Client: The target is the J domain of chaperone protein DnaJ from Chlorobium chlorochromatii: DYYETLGVTRSSNKDDIKKAYRKLAVQYHPDKNPGNKEAEEHFKEVNEAYEVLSNDDKRRRYDQFG

The starting antibody Fv is: VH: QVQLQQSGPRLVRPSQTLSLTCAISGDSVSNGIVAWNWIRQSPSRGLEWLGYTRYGSEWSNDYAVSVKSRITVNPDTSRNQFTLQLNSVTPEDTALYYCARSVGVGPLSYWGQGTLVTVSS VL: QSALTQPASVSGSPGQSITISCTGTSSDPDGLGPASWYQQHPDKAPKVLLYYVSLRPSGVSSRFSGSKSGNTASLTISGLQAEDQADYHCSSLADVFQIVFGGGTKLTVL

Here is the predicted structure of the unmutated complex.
Amino acid sequence: DYYETLGVTRSSNKDDIKKAYRKLAVQYHPDKNPGNKEAEEHFKEVNEAYEVLSNDDKRRRYDQFG
Amino acid sequence: QVQLQQSGPRLVRPSQTLSLTCAISGDSVSNGIVAWNWIRQSPSRGLEWLGYTRYGSEWSNDYAVSVKSRITVNPDTSRNQFTLQLNSVTPEDTALYYCARSVGVGPLSYWGQGTLVTVSS
Amino acid sequence: QSALTQPASVSGSPGQSITISCTGTSSDPDGLGPASWYQQHPDKAPKVLLYYVSLRPSGVSSRFSGSKSGNTASLTISGLQAEDQADYHCSSLADVFQIVFGGGTKLTVL
């Protein structure tokens, strides 16, 4: 669940989603977590969630099918 | 070591399509945490991000508003490369074109060598 | 006409510190979005110096530091050296996954 991945809710606005993304992206960035497979997987999940939830069309599509 | 090697023509006539290729070594074009970007640079506009392709849950693209109606960026997994197509070029599209790799939406950490493309008749 | 404003040029003498500013017009809730800085020597591709405002990739000298206040990010170069003479570009993220650049700053080391 992309909302759980970013720690936000289905009612969160774009600013809240962006703020949540920025915090997590810095925390799990590969440069701060070299060789850490779990952190890399988290980073991938965080970026995927943001790509979907930050775009109105993609978010609407995700909410319909999820 | 990740390396990006560009290729493509240096001279394109107005109204034609500019096509450039960026070959990747040391990484995969389908790497799920990486975006593959095109940037151009000219004296009048400085650095200008054009767009990317990336593989998340599916292939996706985003493009700069200034070129959105004319640009396509495509991956080629069989050759481990990605391409830029810019349609209907004018002399204003004359620039030094770069491909570049970013992790997620992070910084552009690896750049190709650059290709100077001149658009003139 | 870049979305981010940088001074066109700055200069300094060897050993001095200089600061280059980058000011956005972004409606980002934290002011200017995640800022990055690139160094570009003549005939070379840009090279990242800083990302997420102040993080430094491996291999980048600690003489390069970054900060942000409101809608302005700053790159500070301490202990200025001849090889620091280059163009410096800032970037940030727009509201979508789009990268915007500043107009660039030419640093001259006198």

Consultant: Every structure and binding outcome discussed here is a computational prediction, not a measurement.

Client: Numbering each chain sequentially, the first trial makes light Pro29Ile and Pro34Leu in CDR-L1. These prolines rest against target Asp15 and Arg22, respectively. What happens?

Consultant: The pair is predicted to be tolerated, and the start remains the current lead. Ile29 makes no lasting contact and Leu34 only grazes target Tyr21, so neither proline contact seems essential.

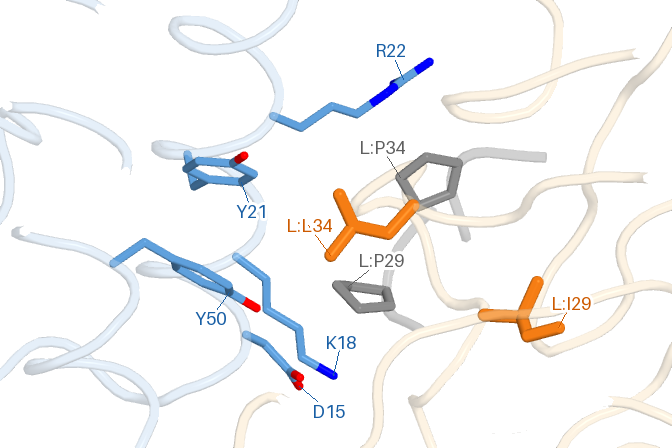
Light Pro29Ile and Pro34Leu near target Asp15, Tyr21 and Arg22, with old side chains gray, new ones orange and target residues blue. Throughout, dashed lines are the polar contacts of just the one model drawn; the text follows the consensus of the predictions, so the two can differ.

Client: What about heavy Glu58Asp in CDR-H2 with Gly104Lys in CDR-H3? Glu58 has no stable contact, while Gly104 brushes target Phe43 and Asn47.

Consultant: This ranks worse. No reliable binding arrangement emerges, so contacts cannot explain why.

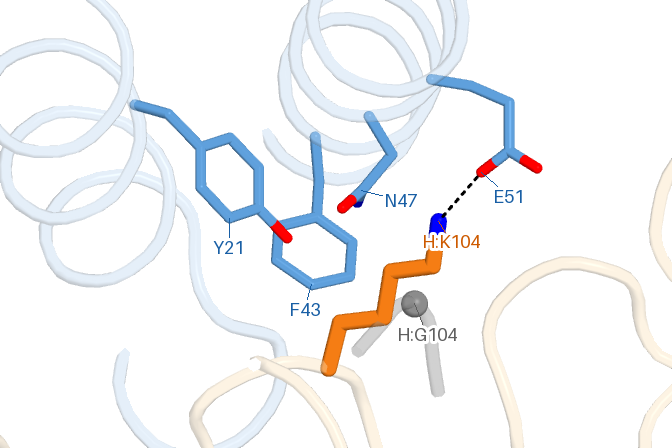
Heavy Gly104Lys with target Phe43 and Asn47.

Client: Next come heavy Ile33Arg in CDR-H1 and light Phe97Tyr in CDR-L3. The isoleucine lies against target Glu40, Phe43 and Lys44, the phenylalanine against target Tyr50.

Consultant: Together they are predicted to be damaging, leaving the binder's placement uncertain. A charge may suit the isoleucine's packing site poorly, but neither replacement is isolated.

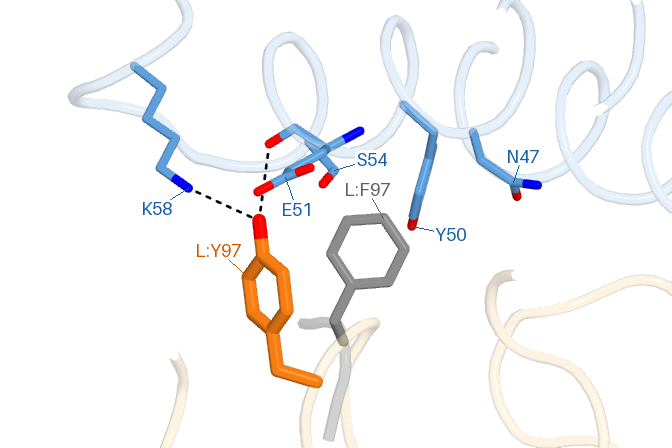
Light Phe97Tyr with target Asn47, Tyr50 and Glu51.

Client: And light Pro29Gly, at the proline touching target Asp15?

Consultant: It ranks about the same, so the current lead stays. Glycine loses the contact, again suggesting that it contributes little.

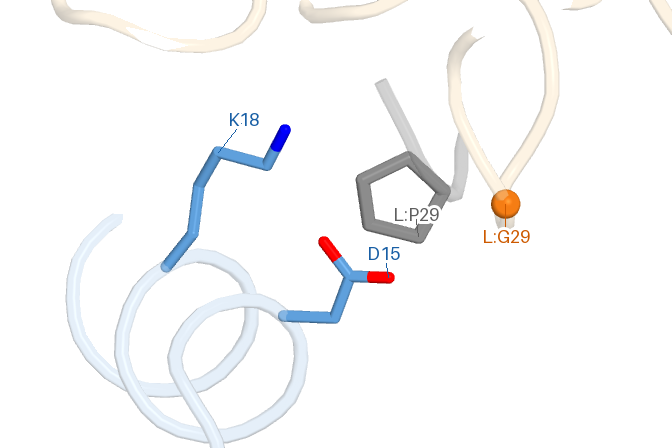
Light Pro29Gly with target Asp15 and Lys18.

Client: How do heavy Ala35His in CDR-H1 and light Leu32Ile in CDR-L1 fare? Neither original residue consistently touches the target.

Consultant: The design ranks far better and becomes the current lead. Neither new residue makes steady contact either. Elsewhere, light Pro29 gains target Lys18 and Lys19, and light Val96 gains target Tyr50, while light Asp95 loses its salt bridge to target Lys18. The effect may be indirect, through loop shape, and cannot be assigned to either replacement.

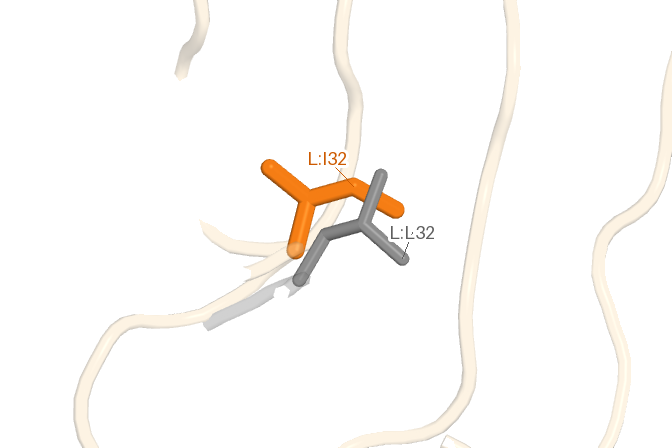
Light Leu32Ile, with no target residue close enough to draw.

Client: Now heavy Gly104Tyr joins light Tyr51Arg. The glycine skims target Tyr21, Phe43 and Asn47, and the framework tyrosine hydrogen-bonds to target Asp31.

Consultant: Binding is predicted to be far weaker. Tyr104 meets target Asn47 and Arg51 forms a salt bridge with target Asp31, but the binder shifts, and heavy Ser60 loses its hydrogen bond to target Glu51. That displacement probably outweighs the gains.

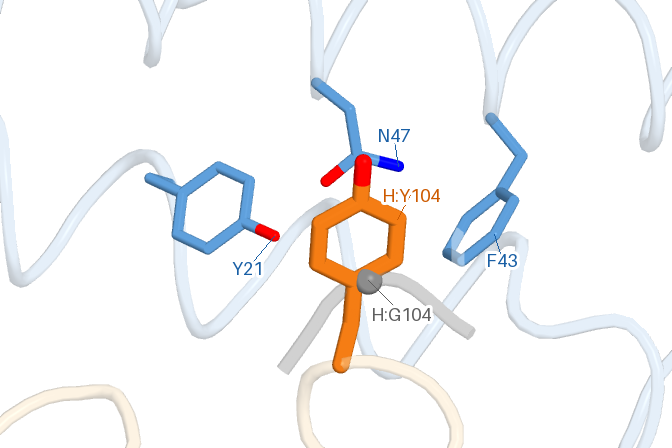
Heavy Gly104Tyr with target Tyr21, Phe43 and Asn47.

Client: What does heavy Arg54Glu do? This CDR-H2 arginine forms a salt bridge with target Glu51.

Consultant: It ranks far worse, with no dependable model of the complex. Reversing the charge likely turns attraction into repulsion.

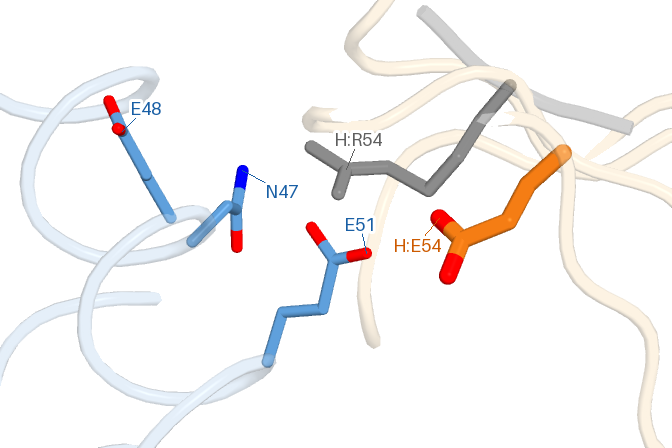
Heavy Arg54Glu with target Glu48 and Glu51.

Client: And light Pro34Phe, where the proline sits against target Arg22?

Consultant: This is predicted to be advantageous and joins the current lead. The ring contacts target Lys18, Tyr21 and Arg22, and light Gly33 gains a backbone hydrogen bond to that arginine, although light Asp28 loses its salt bridge there. A broad aromatic face plausibly covers the tyrosine and the long basic side chains better than proline or leucine.

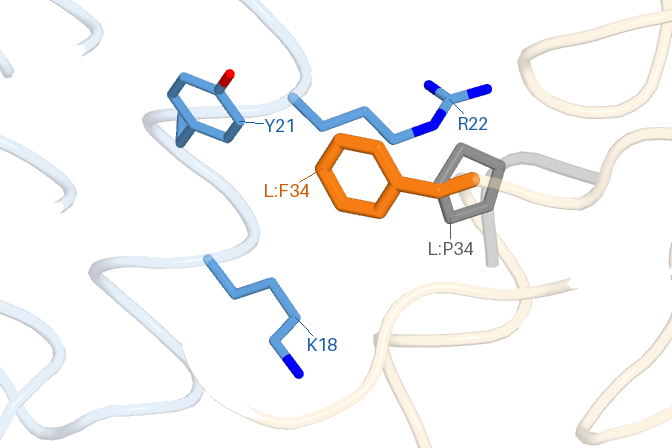
Light Pro34Phe with target Lys18, Tyr21 and Arg22.

Client: Heavy Tyr52Leu changes a CDR-H2 residue that only brushes target Glu51. What follows?

Consultant: The design is predicted to bind more weakly. Leucine has no steady contact, and heavy Ser57 loses its hydrogen bond to target Glu48. The tyrosine may brace its neighbors.

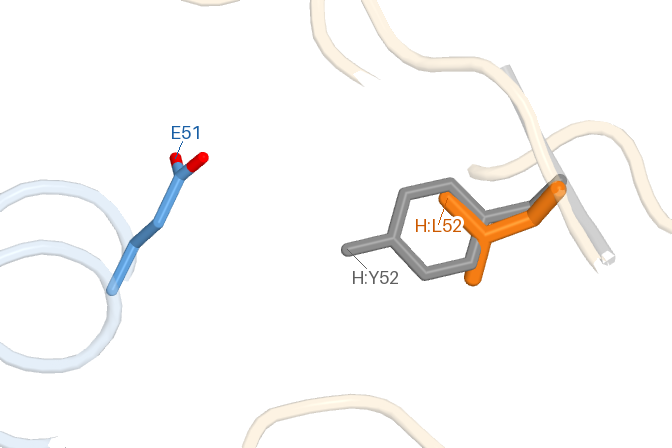
Heavy Tyr52Leu with target Glu51.

Client: What about heavy Ser60Phe, at the CDR-H2 serine that hydrogen-bonds to target Glu51?

Consultant: It ranks far worse. Phenylalanine lies across target Glu48, Glu51 and Val52, but covering carboxylates with a ring that cannot replace the hydrogen bond is probably costly.

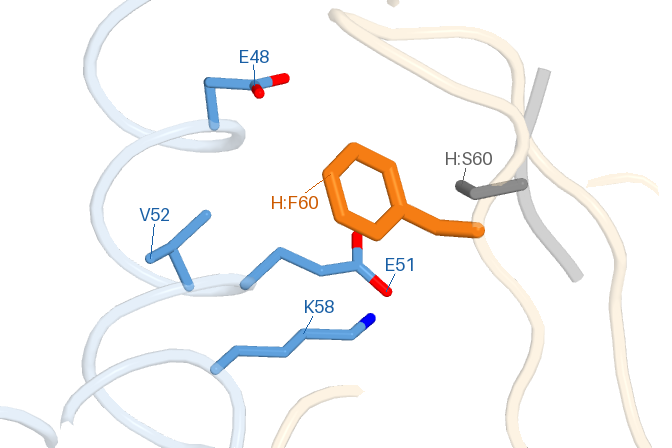
Heavy Ser60Phe with target Glu48, Glu51 and Val52.

Client: The next trial pairs heavy Arg54Gly with light Asp30Arg. The arginine bridges to target Glu51, while the aspartate touches target Lys18, Lys19 and the like-charged Asp15.

Consultant: The combination is predicted to be damaging. Light Arg30 still touches target Asp15 and Lys18, but the heavy chain loses both the salt bridge and Ser57's bond to target Glu48. Those losses may be responsible, though Arg30's own effect is unknown.

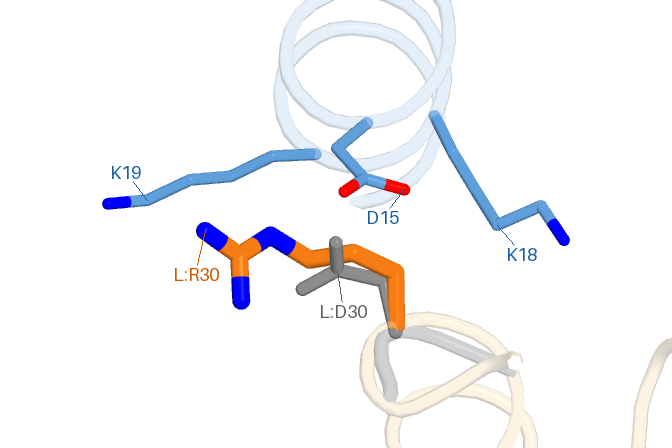
Light Asp30Arg with target Asp15, Lys18 and Lys19.

Client: And heavy Arg54Gln alone, at that same partner of target Glu51?

Consultant: Predicted binding is far weaker. Glutamine hardly reaches the glutamate, and heavy Ser57 again loses target Glu48. Polarity without positive charge appears insufficient.

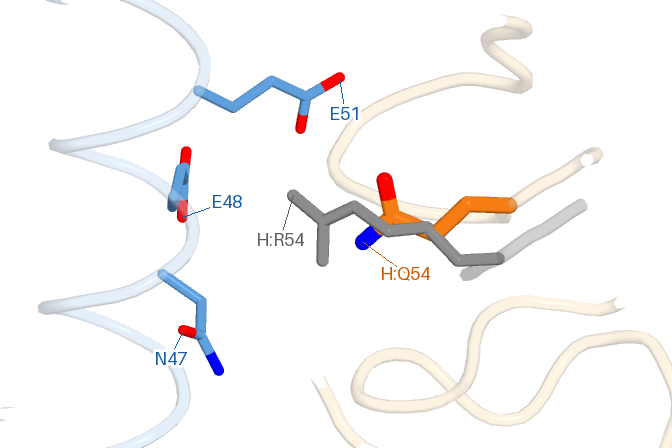
Heavy Arg54Gln with target Glu48 and Glu51.

Client: How about heavy Ser57Thr with light Phe97Ile? The serine hydrogen-bonds to target Glu48, and the ring now contacts target Tyr21, Asn47, Tyr50 and Glu51.

Consultant: They rank worse. Threonine makes a backbone hydrogen bond with target Glu48, while isoleucine retains only target Tyr50 and Glu51. Reduced aromatic coverage is a plausible cause, but the threonine could contribute.

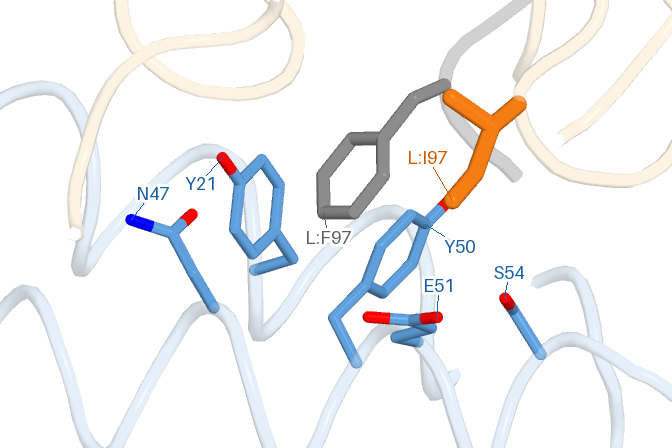
Light Phe97Ile with target Tyr21, Asn47, Tyr50 and Glu51.

Client: Consider light Gly31Tyr and Gly33Ile in CDR-L1. Gly31 grazes target Lys18, and Gly33 has the backbone bond to target Arg22.

Consultant: These are predicted to be severely damaging. Tyr31 finds no stable partner, Ile33 trades the bond for packing against that arginine, and light Phe34 loses target Lys18. The loop may need a shape that glycine permits at one or both positions.

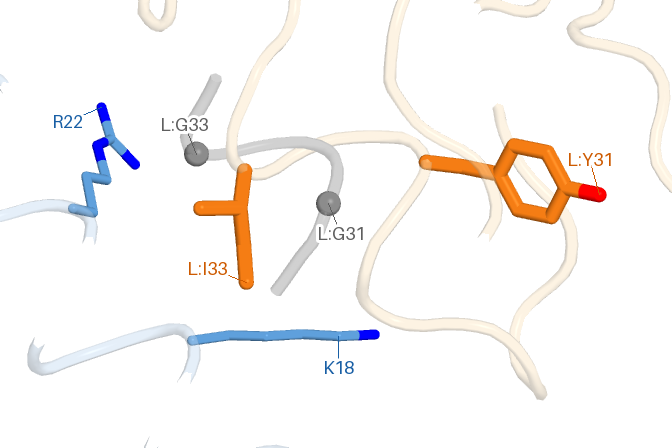
Light Gly31Tyr and Gly33Ile with target Lys18 and Arg22.

Client: What does heavy Gly104Tyr do by itself? In the current lead, the glycine just brushes target Tyr21.

Consultant: It ranks far worse. Tyrosine presses against target Phe43 and Asn47, the binder moves, and heavy Ser57 and Ser60 lose their hydrogen bonds. There seems to be too little room for a large side chain, which also fits the lysine trial.

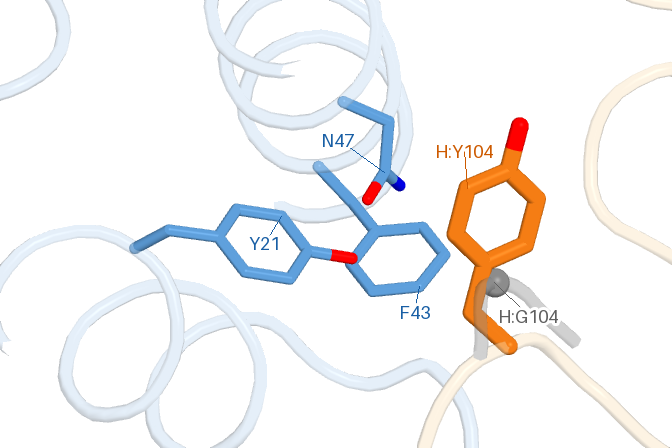
Heavy Gly104Tyr with target Tyr21, Phe43 and Asn47.

Client: And heavy Gly32Arg with light Val96Ile? The CDR-H1 glycine skims target Lys44. The CDR-L3 valine touches target Glu51, Ser54 and Asn55, with a backbone hydrogen bond to target Tyr50.

Consultant: The pair is predicted to bind far more weakly. Arg32 has no lasting contact, and the binder shifts, placing Ile96 against target Lys18, Tyr21, Arg22 and Tyr50. Heavy Ser57 and Ser60 lose their original hydrogen bonds, which probably hurts. Either replacement could drive the movement.

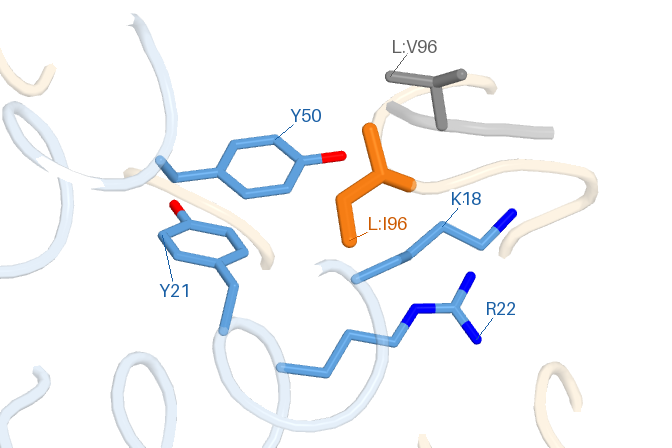
Light Val96Ile with target Lys18, Tyr21, Arg22 and Tyr50, the old binder overlaid on the new pose.

Client: Which design is best overall?

Consultant: The one carrying heavy Ala35His, light Leu32Ile and light Pro34Phe. It ranks far better than the start, with moderate confidence in its predicted interface: VH: QVQLQQSGPRLVRPSQTLSLTCAISGDSVSNGIVHWNWIRQSPSRGLEWLGYTRYGSEWSNDYAVSVKSRITVNPDTSRNQFTLQLNSVTPEDTALYYCARSVGVGPLSYWGQGTLVTVSS VL: QSALTQPASVSGSPGQSITISCTGTSSDPDGIGFASWYQQHPDKAPKVLLYYVSLRPSGVSSRFSGSKSGNTASLTISGLQAEDQADYHCSSLADVFQIVFGGGTKLTVL

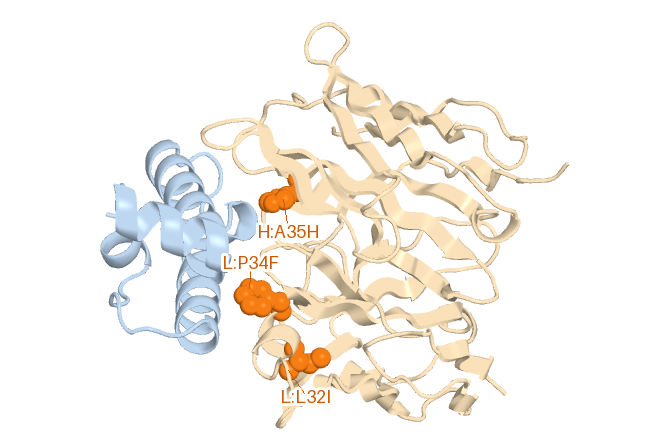
The final complex, with the target pale blue, the binder pale orange and side chains that differ from the start as orange spheres.

Client: So what does this target want from a binder?

Consultant: Facing target Glu48 and Glu51, the predictions favor positively charged heavy Arg54 and small hydrogen-bonding side chains at heavy 57 and 60, apparently supported by heavy Tyr52. They favor aromatic rings at light 34, against target Lys18, Tyr21 and Arg22, and probably at light 97, against target Tyr21 and Tyr50. Heavy Ile33 and Val103 supply nonpolar packing around target Phe43, and heavy His35 and light Ile32 are best kept together.

The predictions argue against removing the positive charge at heavy 54, adding bulk at heavy 60 or 104, or enlarging both light Gly31 and Gly33. Extra packing tends to disappoint when it costs the polar bonds to the target's glutamates.